Target, an Ada DNA repair metal-binding domain-containing protein from Hyphomicrobiales: MSKSPANLHRALDEAACWQAVQTRDKTADGQFWYGVRTTGVFCRPHCPSRPARRENVTFHATRAEAIEAGYRPCKRCKPDDERR

Starting antibody Fv: VH: QVQLPESGPRLVKPSETLSLTCSVSGESINTIRKYWTWIRQHPGKGLEWIGNIAVSGNAVYSPSLKTRLTISIDTSKNQFYLRLNSATAADTAVYYCARETYNEGGGSTYWETLDVWGQGTTVTVSS VL: DIVMTQSPLSLPVTPGEPASISCRSSQSLQDSSGNSYLDWYLQKPGQSPQLLIYLASNRASGVPDRFSGSGSGTYFTLKISRVEAEDVGVYYCMQNLQLPHTFGQGTKVEIK

In silico complex, binder last:
Amino acid sequence: MSKSPANLHRALDEAACWQAVQTRDKTADGQFWYGVRTTGVFCRPHCPSRPARRENVTFHATRAEAIEAGYRPCKRCKPDDERR
Amino acid sequence: QVQLPESGPRLVKPSETLSLTCSVSGESINTIRKYWTWIRQHPGKGLEWIGNIAVSGNAVYSPSLKTRLTISIDTSKNQFYLRLNSATAADTAVYYCARETYNEGGGSTYWETLDVWGQGTTVTVSS
Amino acid sequence: DIVMTQSPLSLPVTPGEPASISCRSSQSLQDSSGNSYLDWYLQKPGQSPQLLIYLASNRASGVPDRFSGSGSGTYFTLKISRVEAEDVGVYYCMQNLQLPHTFGQGTKVEIK
């Protein structure tokens, strides 16, 4: 019996994700995305945009999850662009 | 054809809550990549985007209004709502609901458009 | 917030003549791929706004080819090659690089 993709996703370590965002860690690119409630966008961990407050940030294992949560791709870091 | 009629009281007293409903017809509001949007137009002035909501319930507000503003969505009624607390005369405007659509194109290009607008409803805030 | 500034605010026109409206943004609307996130809307008398131009230069469906948009970064122009009577109304530029979307003040185009 195969499991759905949602059941196979590991829970993200949010503290580690937040540290990667705060340091704009490019090596975390493609490992997770973060949504910003106040701007309605999701971003790559190293997005150059002004840092959000932690309480306004959500973490997502996939771009599809971020889109389903109602976020749109950030136009500065273009997290939906696989060529980056 | 998608239509977005606005409804609600046309006269609101100062300090009271301005409440409007947008009734979406011609499509389900329960759709990703759509953002259900409120925009207002002050007398003799231009347009002001005031906020939107996704079907997930995630709402984004204009910073100038966020302390007084709530936008909500009810997919079972195919409606979304505007509540603006503590109304003042500065809130007198024509209020539009609109559909903001996320579009994708070649080269990983994406953009949003306000591609469907309601006809607008005038709300006056006056004693 | 990104401030959008239009010029002129009032534009009396003669039918058959060209018209031009400019829009400046307080910061660049261009992404790393060269797209500029600037739209133009027209609000005809008694109507709701309607989209004319998106991504600075692309005409929306049904918009006549006498309308053209140009510009990038912080400065943009909407041109009407030959003004017709039905082109009257208020033209708005809007940035959609980020929320909140912000509009220019509007340019009222009317027949002189």

The site comprised a helical segment of the target (Ile67 to Ala69), the largely basic loop that follows it (Gly70 to Arg84), and a nearby stretch from Arg37 to Gly40. In the starting design, VH lay against Thr39 and Ala69 to Pro73, with CDR-H3 reaching on to Lys75, Asp80 and Asp81. VL faced Lys75, Arg76, Lys78 and Arg84.

Residues were numbered sequentially along each chain, and those without a VH or VL label belong to the target. All structures and effects came from comparing predicted interfaces, and none was measured. Each round was judged against the parent, the best design up to that point.

Round 1 introduced VL S33L, and computed binding was essentially unchanged. VL Ser33, in CDR-L1, had only grazed Lys78 and Arg84. The leucine packed against Lys78, and VL Tyr37 gained a hydrogen bond to the same lysine, but these contacts brought no clear benefit. The starting design remained the parent.

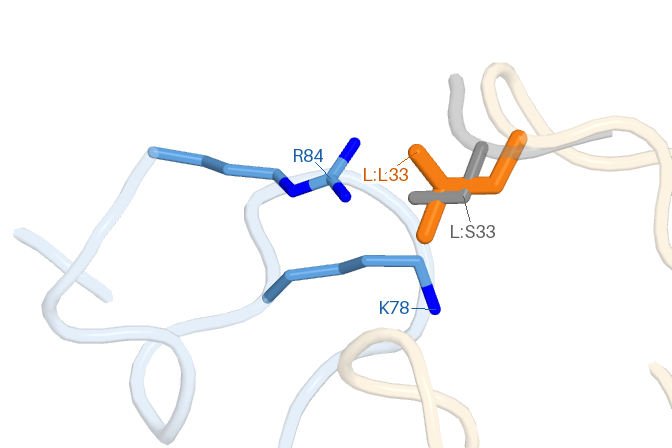
VL S33L beside Lys78 and Arg84, with the old side chain in gray, the new one in orange and the target's residues in blue. Only one of the repeated predictions is pictured each time, with dashes for its possible hydrogen bonds; only those that persist from model to model count as bonds in the text.

In round 2, VH V60T + VL S32E sent computed binding sharply down. In the parent, VH Val60 of CDR-H2 packed against Thr39, and VL Ser32 of CDR-L1 hydrogen-bonded to Arg84. The variant could not be placed reliably on the target, so its contacts were unknown. Either a more polar residue against Thr39 or a longer, charged one in place of the serine could have been responsible. Both edits were dropped.

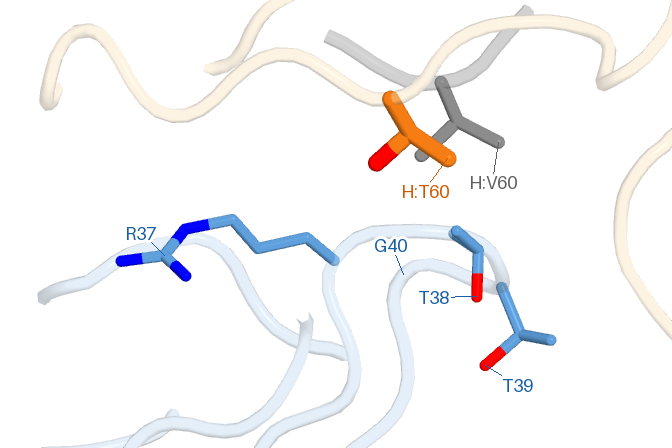
VH V60T with target residues Arg37, Thr38, Thr39 and Gly40.

Round 3 tested VH G105L + E112D, which left computed binding about level. Both positions lay in CDR-H3. VH position 105 had no stable contact as either glycine or leucine, while VH Asp112 kept the glutamate's salt bridges to Arg72 and Lys75. VH Tyr110 lost its hydrogen bond to the Pro73 backbone, and VL Leu97 its packing on Lys75. The shorter acid apparently sufficed, but the pair was not retained.

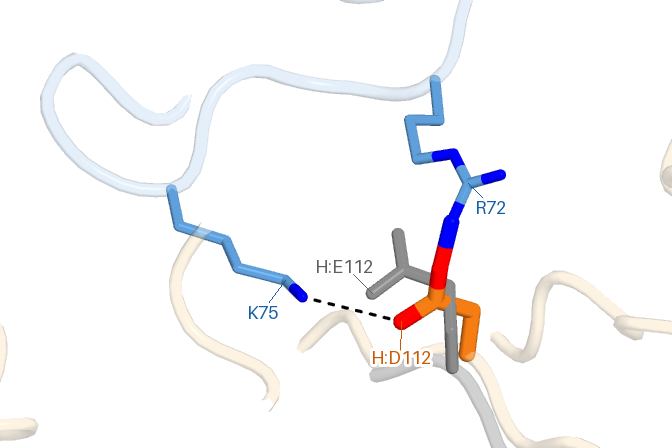
VH E112D with Arg72 and Lys75.

With VL S33G in round 4, computed binding held steady. The glycine lightly touched Lys78 and no longer reached Arg84. Since both removing and enlarging this side chain were tolerated, the serine probably contributed little. The parent was kept.

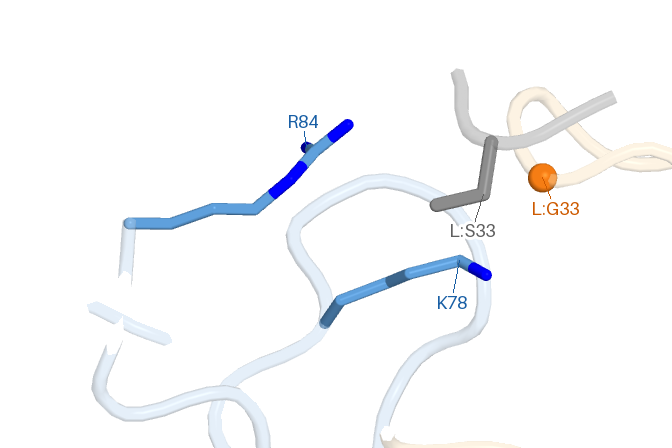
VL S33G with Lys78 and Arg84.

VL Y37R, in round 5, drove computed binding far down and was discarded. VL Tyr37 of CDR-L1 had packed against Lys75, and the arginine variant yielded no dependable model of the complex. An aromatic ring can support the hydrocarbon stem of a lysine. Arginine plausibly removed that support while bringing positive charge close to Lys75 and Lys78.

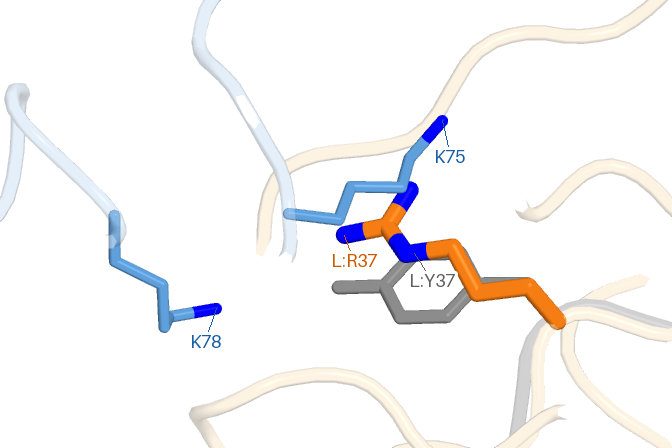
VL Y37R, laid onto the parent's pose, with Lys75 and Lys78.

Round 6 made the edit VL L99A, with no appreciable effect on computed binding. The CDR-L3 leucine had only brushed Thr39 and Arg72, and the alanine kept a marginal contact with Thr39. The larger side chain thus appeared to do little at the interface, and the parent stood.

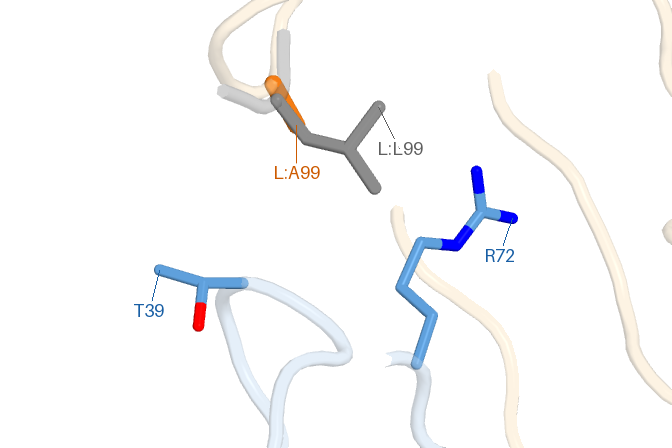
VL L99A with Thr39 and Arg72.

In round 7, VL L97F was introduced, and computed binding went up substantially. VL Leu97 of CDR-L3 had packed against Lys75 alone, whereas the phenylalanine packed against both Lys75 and Arg76. Its broad, flat ring probably covered more of these long side chains and may also have interacted favorably with their positive charges. This variant became the parent.

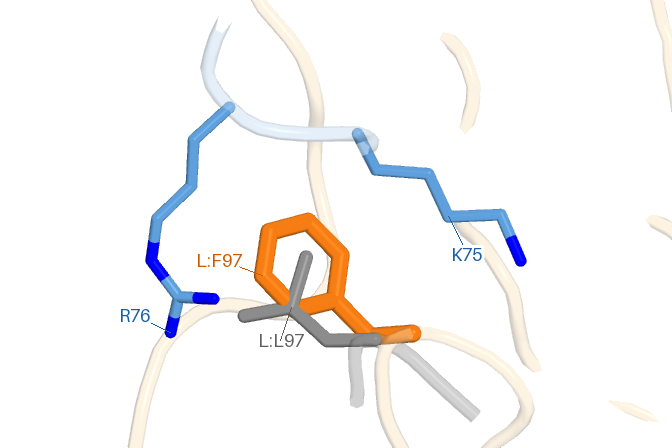
VL L97F with Lys75 and Arg76.

Round 8 tested VH S108N, and computed binding stayed about the same. In the new parent, this CDR-H3 serine hydrogen-bonded to the Asp80 backbone and packed against Asp81. The asparagine kept the packing and hydrogen-bonded to Asp81 instead. One polar contact had in effect been traded for another, and the edit was not kept.

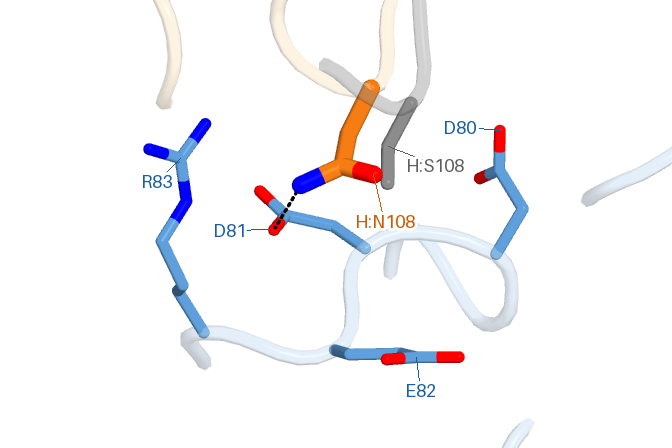
VH S108N with Asp80, Asp81, Glu82 and Arg83.

Computed binding went down with VH R33W in round 9. Arginine and tryptophan at this CDR-H1 position both packed against Ile67, but the neighboring VH Ile32 lost its contact with Glu68 in the variant. The rigid indole may have fitted against the helix less easily than the flexible arginine. VH Arg33 was retained.

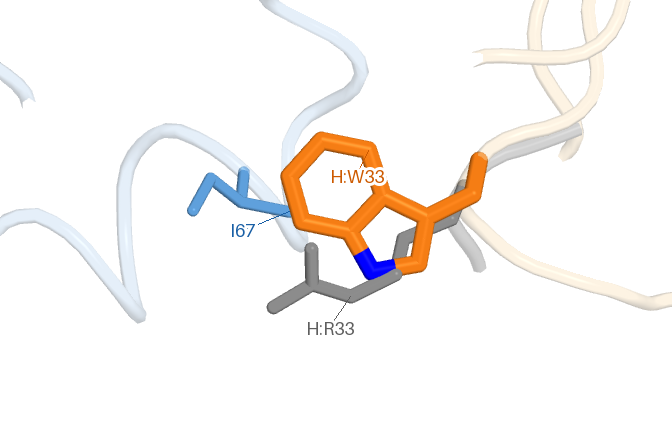
VH R33W with Ile67.

Round 10 combined VH E100Q + VL Y37Q, and computed binding went down steeply. VH Glu100 of CDR-H3 had formed a salt bridge with Arg72, which the neutral glutamine scarcely reached. VL Gln37 still packed against Lys75, but the salt bridges from VH Glu112 to Lys75 and from VL Asp31 to Lys78 disappeared. New contacts from VL Ser32 to the Lys75 backbone and to Lys78 did not compensate. Weaker charge pairing was a likely cause, although the loss could not be divided between the edits. Neither was carried forward.

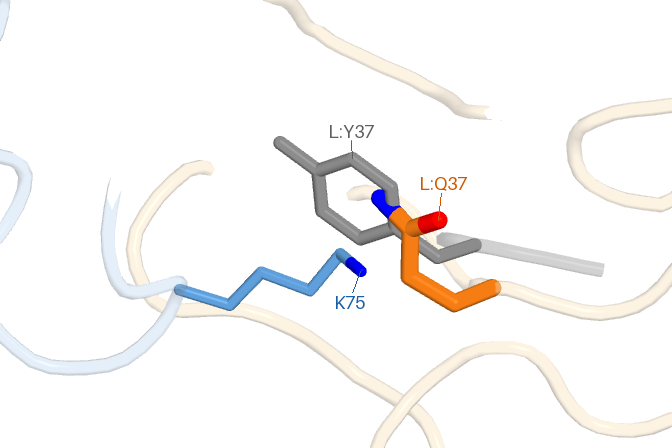
VL Y37Q with Lys75.

In round 11, VH Y102W + VL S33D moved computed binding up. VH Tyr102 of CDR-H3 had packed against Pro73, and the larger tryptophan reached Ile67 as well. VL Ser33, which in this parent hydrogen-bonded to Lys78, gave way to an aspartate that formed salt bridges with Lys78, Arg83 and Arg84, despite sitting near the like charge of Asp81. VL Ser32 gained a hydrogen bond to Arg84, while VL Asp31 lost its packing on Lys78.

An acid plausibly suited this basic cluster in a way that leucine and glycine had not, though the wider aromatic contact could also have helped. The variant became the parent, carrying both edits.

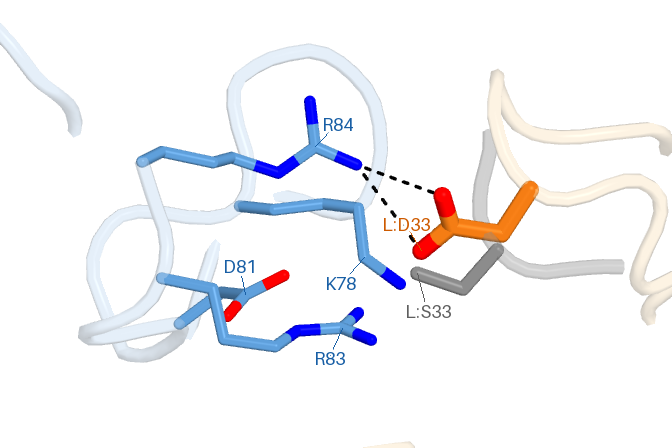
VL S33D with Lys78, Asp81, Arg83 and Arg84.

VH A54S + VL S32A followed in round 12 and took computed binding down by a wide margin. VH Ala54 of CDR-H2 had packed against Gly70, whereas the serine only skimmed Ala69 and Gly70. VL Ala32, lacking a hydroxyl, lost the hydrogen bond to Arg84 and made no stable contact. VH Arg33 also came away from Ile67. Either edit might have caused the loss, and both were rejected.

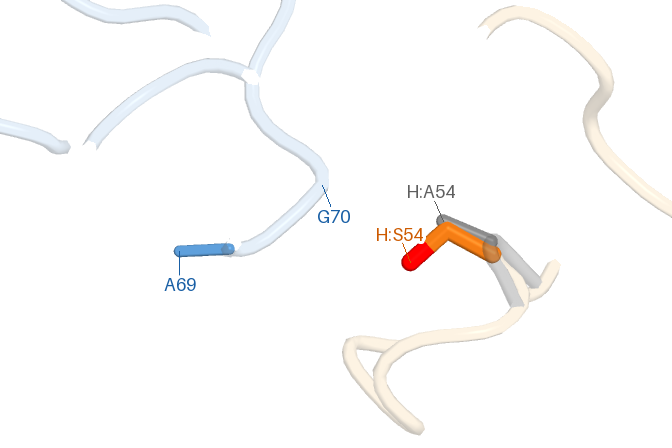
VH A54S with Ala69 and Gly70.

Round 13 tested VH W102N + VL N96D, and computed binding changed little. VH Asn102 gave up the tryptophan's packing on Ile67 and Pro73, only grazing Arg72 and Pro73. VL Asp96 in CDR-L3 hydrogen-bonded to Lys75 through its backbone, as the asparagine had. VH Tyr35 gained contacts with Gly70 and VH Ser108 with Asp80, while VH Ala54 lost its packing on Gly70 and VH Tyr110 on Lys75.

The tryptophan therefore seemed dispensable in this setting, although the added acid or the shifted contacts may have masked its loss. The parent was unchanged.

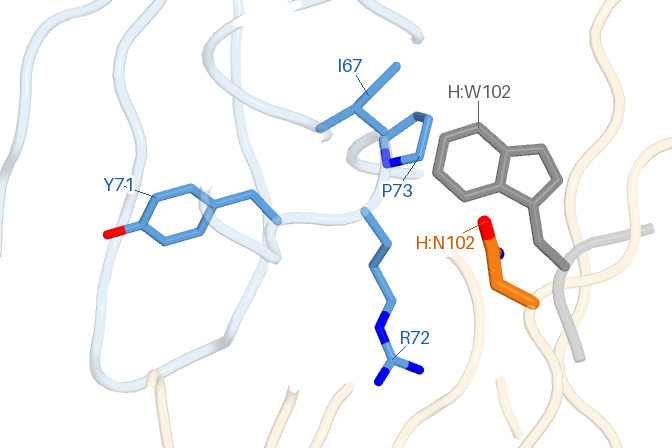
VH W102N with Ile67, Tyr71, Arg72 and Pro73.

In round 14, VH E100D left computed binding roughly where it was. The aspartate preserved the salt bridge with Arg72, although VH Glu112 lost its own with Lys75. Taken with round 10, this suggested that charge mattered more than length at VH position 100. The glutamate stayed.

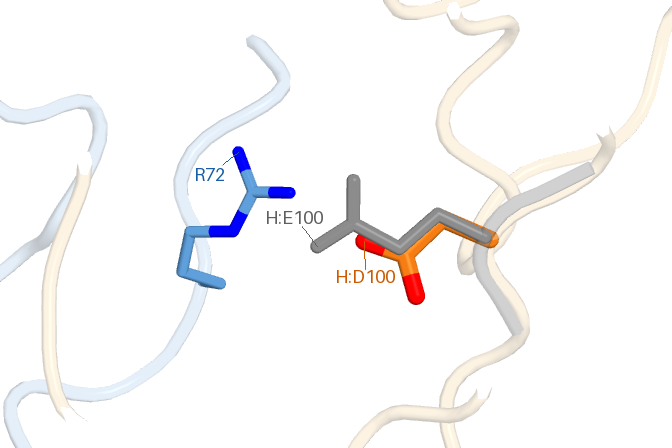
VH E100D with Arg72.

Round 15 paired VH N58L + S108G, and computed binding went up. VH Asn58 of CDR-H2 had made only glancing contact with Ala69, Gly70 and Tyr71, whereas the leucine packed against Arg37, Gly70 and Tyr71. VH Gly108 gave up the serine's packing on Asp81 and lay only loosely near Asp80. The new nonpolar packing was the more visible explanation, but glycine may also have eased the conformation of CDR-H3, and neither edit was tested alone. Both entered the parent.

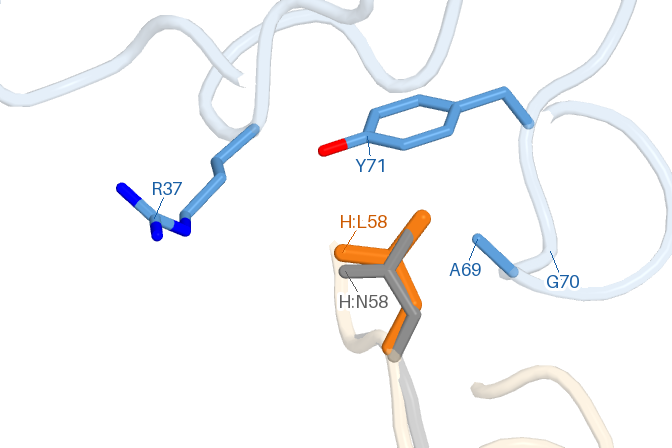
VH N58L with Arg37, Ala69, Gly70 and Tyr71.

In round 16, VH E100D + G107M produced no clear shift in computed binding. VH Asp100 again kept the salt bridge to Arg72. VH Met107 in CDR-H3 hydrogen-bonded to Arg83 through its backbone, just as the glycine had, and its side chain added no contact. VH Asn52 gained a hydrogen bond to Arg72, while VH Tyr110 lost its packing there. The edits were not adopted.

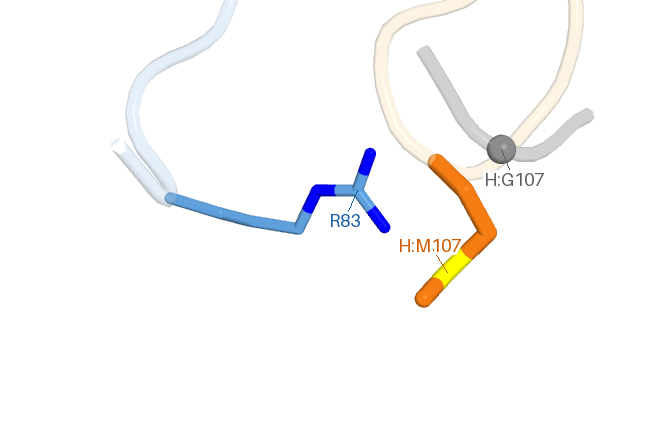
VH G107M with Arg83.

The best design was the round 15 variant, which carried VH N58L + Y102W + S108G and VL S33D + L97F. Its interface was predicted with confidence, and its computed binding was far above that of the starting design.

Final sequence: VH: QVQLPESGPRLVKPSETLSLTCSVSGESINTIRKYWTWIRQHPGKGLEWIGNIAVSGLAVYSPSLKTRLTISIDTSKNQFYLRLNSATAADTAVYYCARETWNEGGGGTYWETLDVWGQGTTVTVSS VL: DIVMTQSPLSLPVTPGEPASISCRSSQSLQDSDGNSYLDWYLQKPGQSPQLLIYLASNRASGVPDRFSGSGSGTYFTLKISRVEAEDVGVYYCMQNFQLPHTFGQGTKVEIK

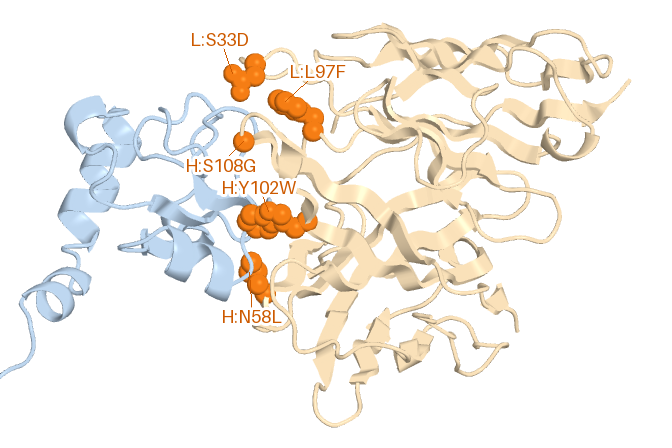
The final complex, with the target in pale blue, the binder in pale orange and the side chains that differ from the start as orange spheres.

Overall, the predictions favored meeting this target's basic loop with acids and aromatic rings. Arg72 and Lys75 were paired with acids at VH positions 100 and 112, where either glutamate or aspartate served. Lys78 was met by VL Asp31 and Asp33, the latter also reaching Arg83 and Arg84. VH Tyr35, VH Tyr110, VL Tyr37 and VL Phe97 packed along the stretch from Arg72 to Arg76, and the phenylalanine gave the only gain traced to a single edit. Around Thr39, Gly70 and Tyr71, the favored designs carried nonpolar residues at VH positions 54, 58 and 60, and they kept the small hydroxyl of VL Ser32 facing Arg84.

The predictions argued against arginine at VL position 37 and tryptophan at VH position 33. With less certainty, because the edits came in pairs, they also disfavored neutralizing VH Glu100, making VH Ala54 or Val60 polar, and replacing VL Ser32. Extra bulk offered no evident advantage where it found no new target surface, as at VH positions 105 and 107.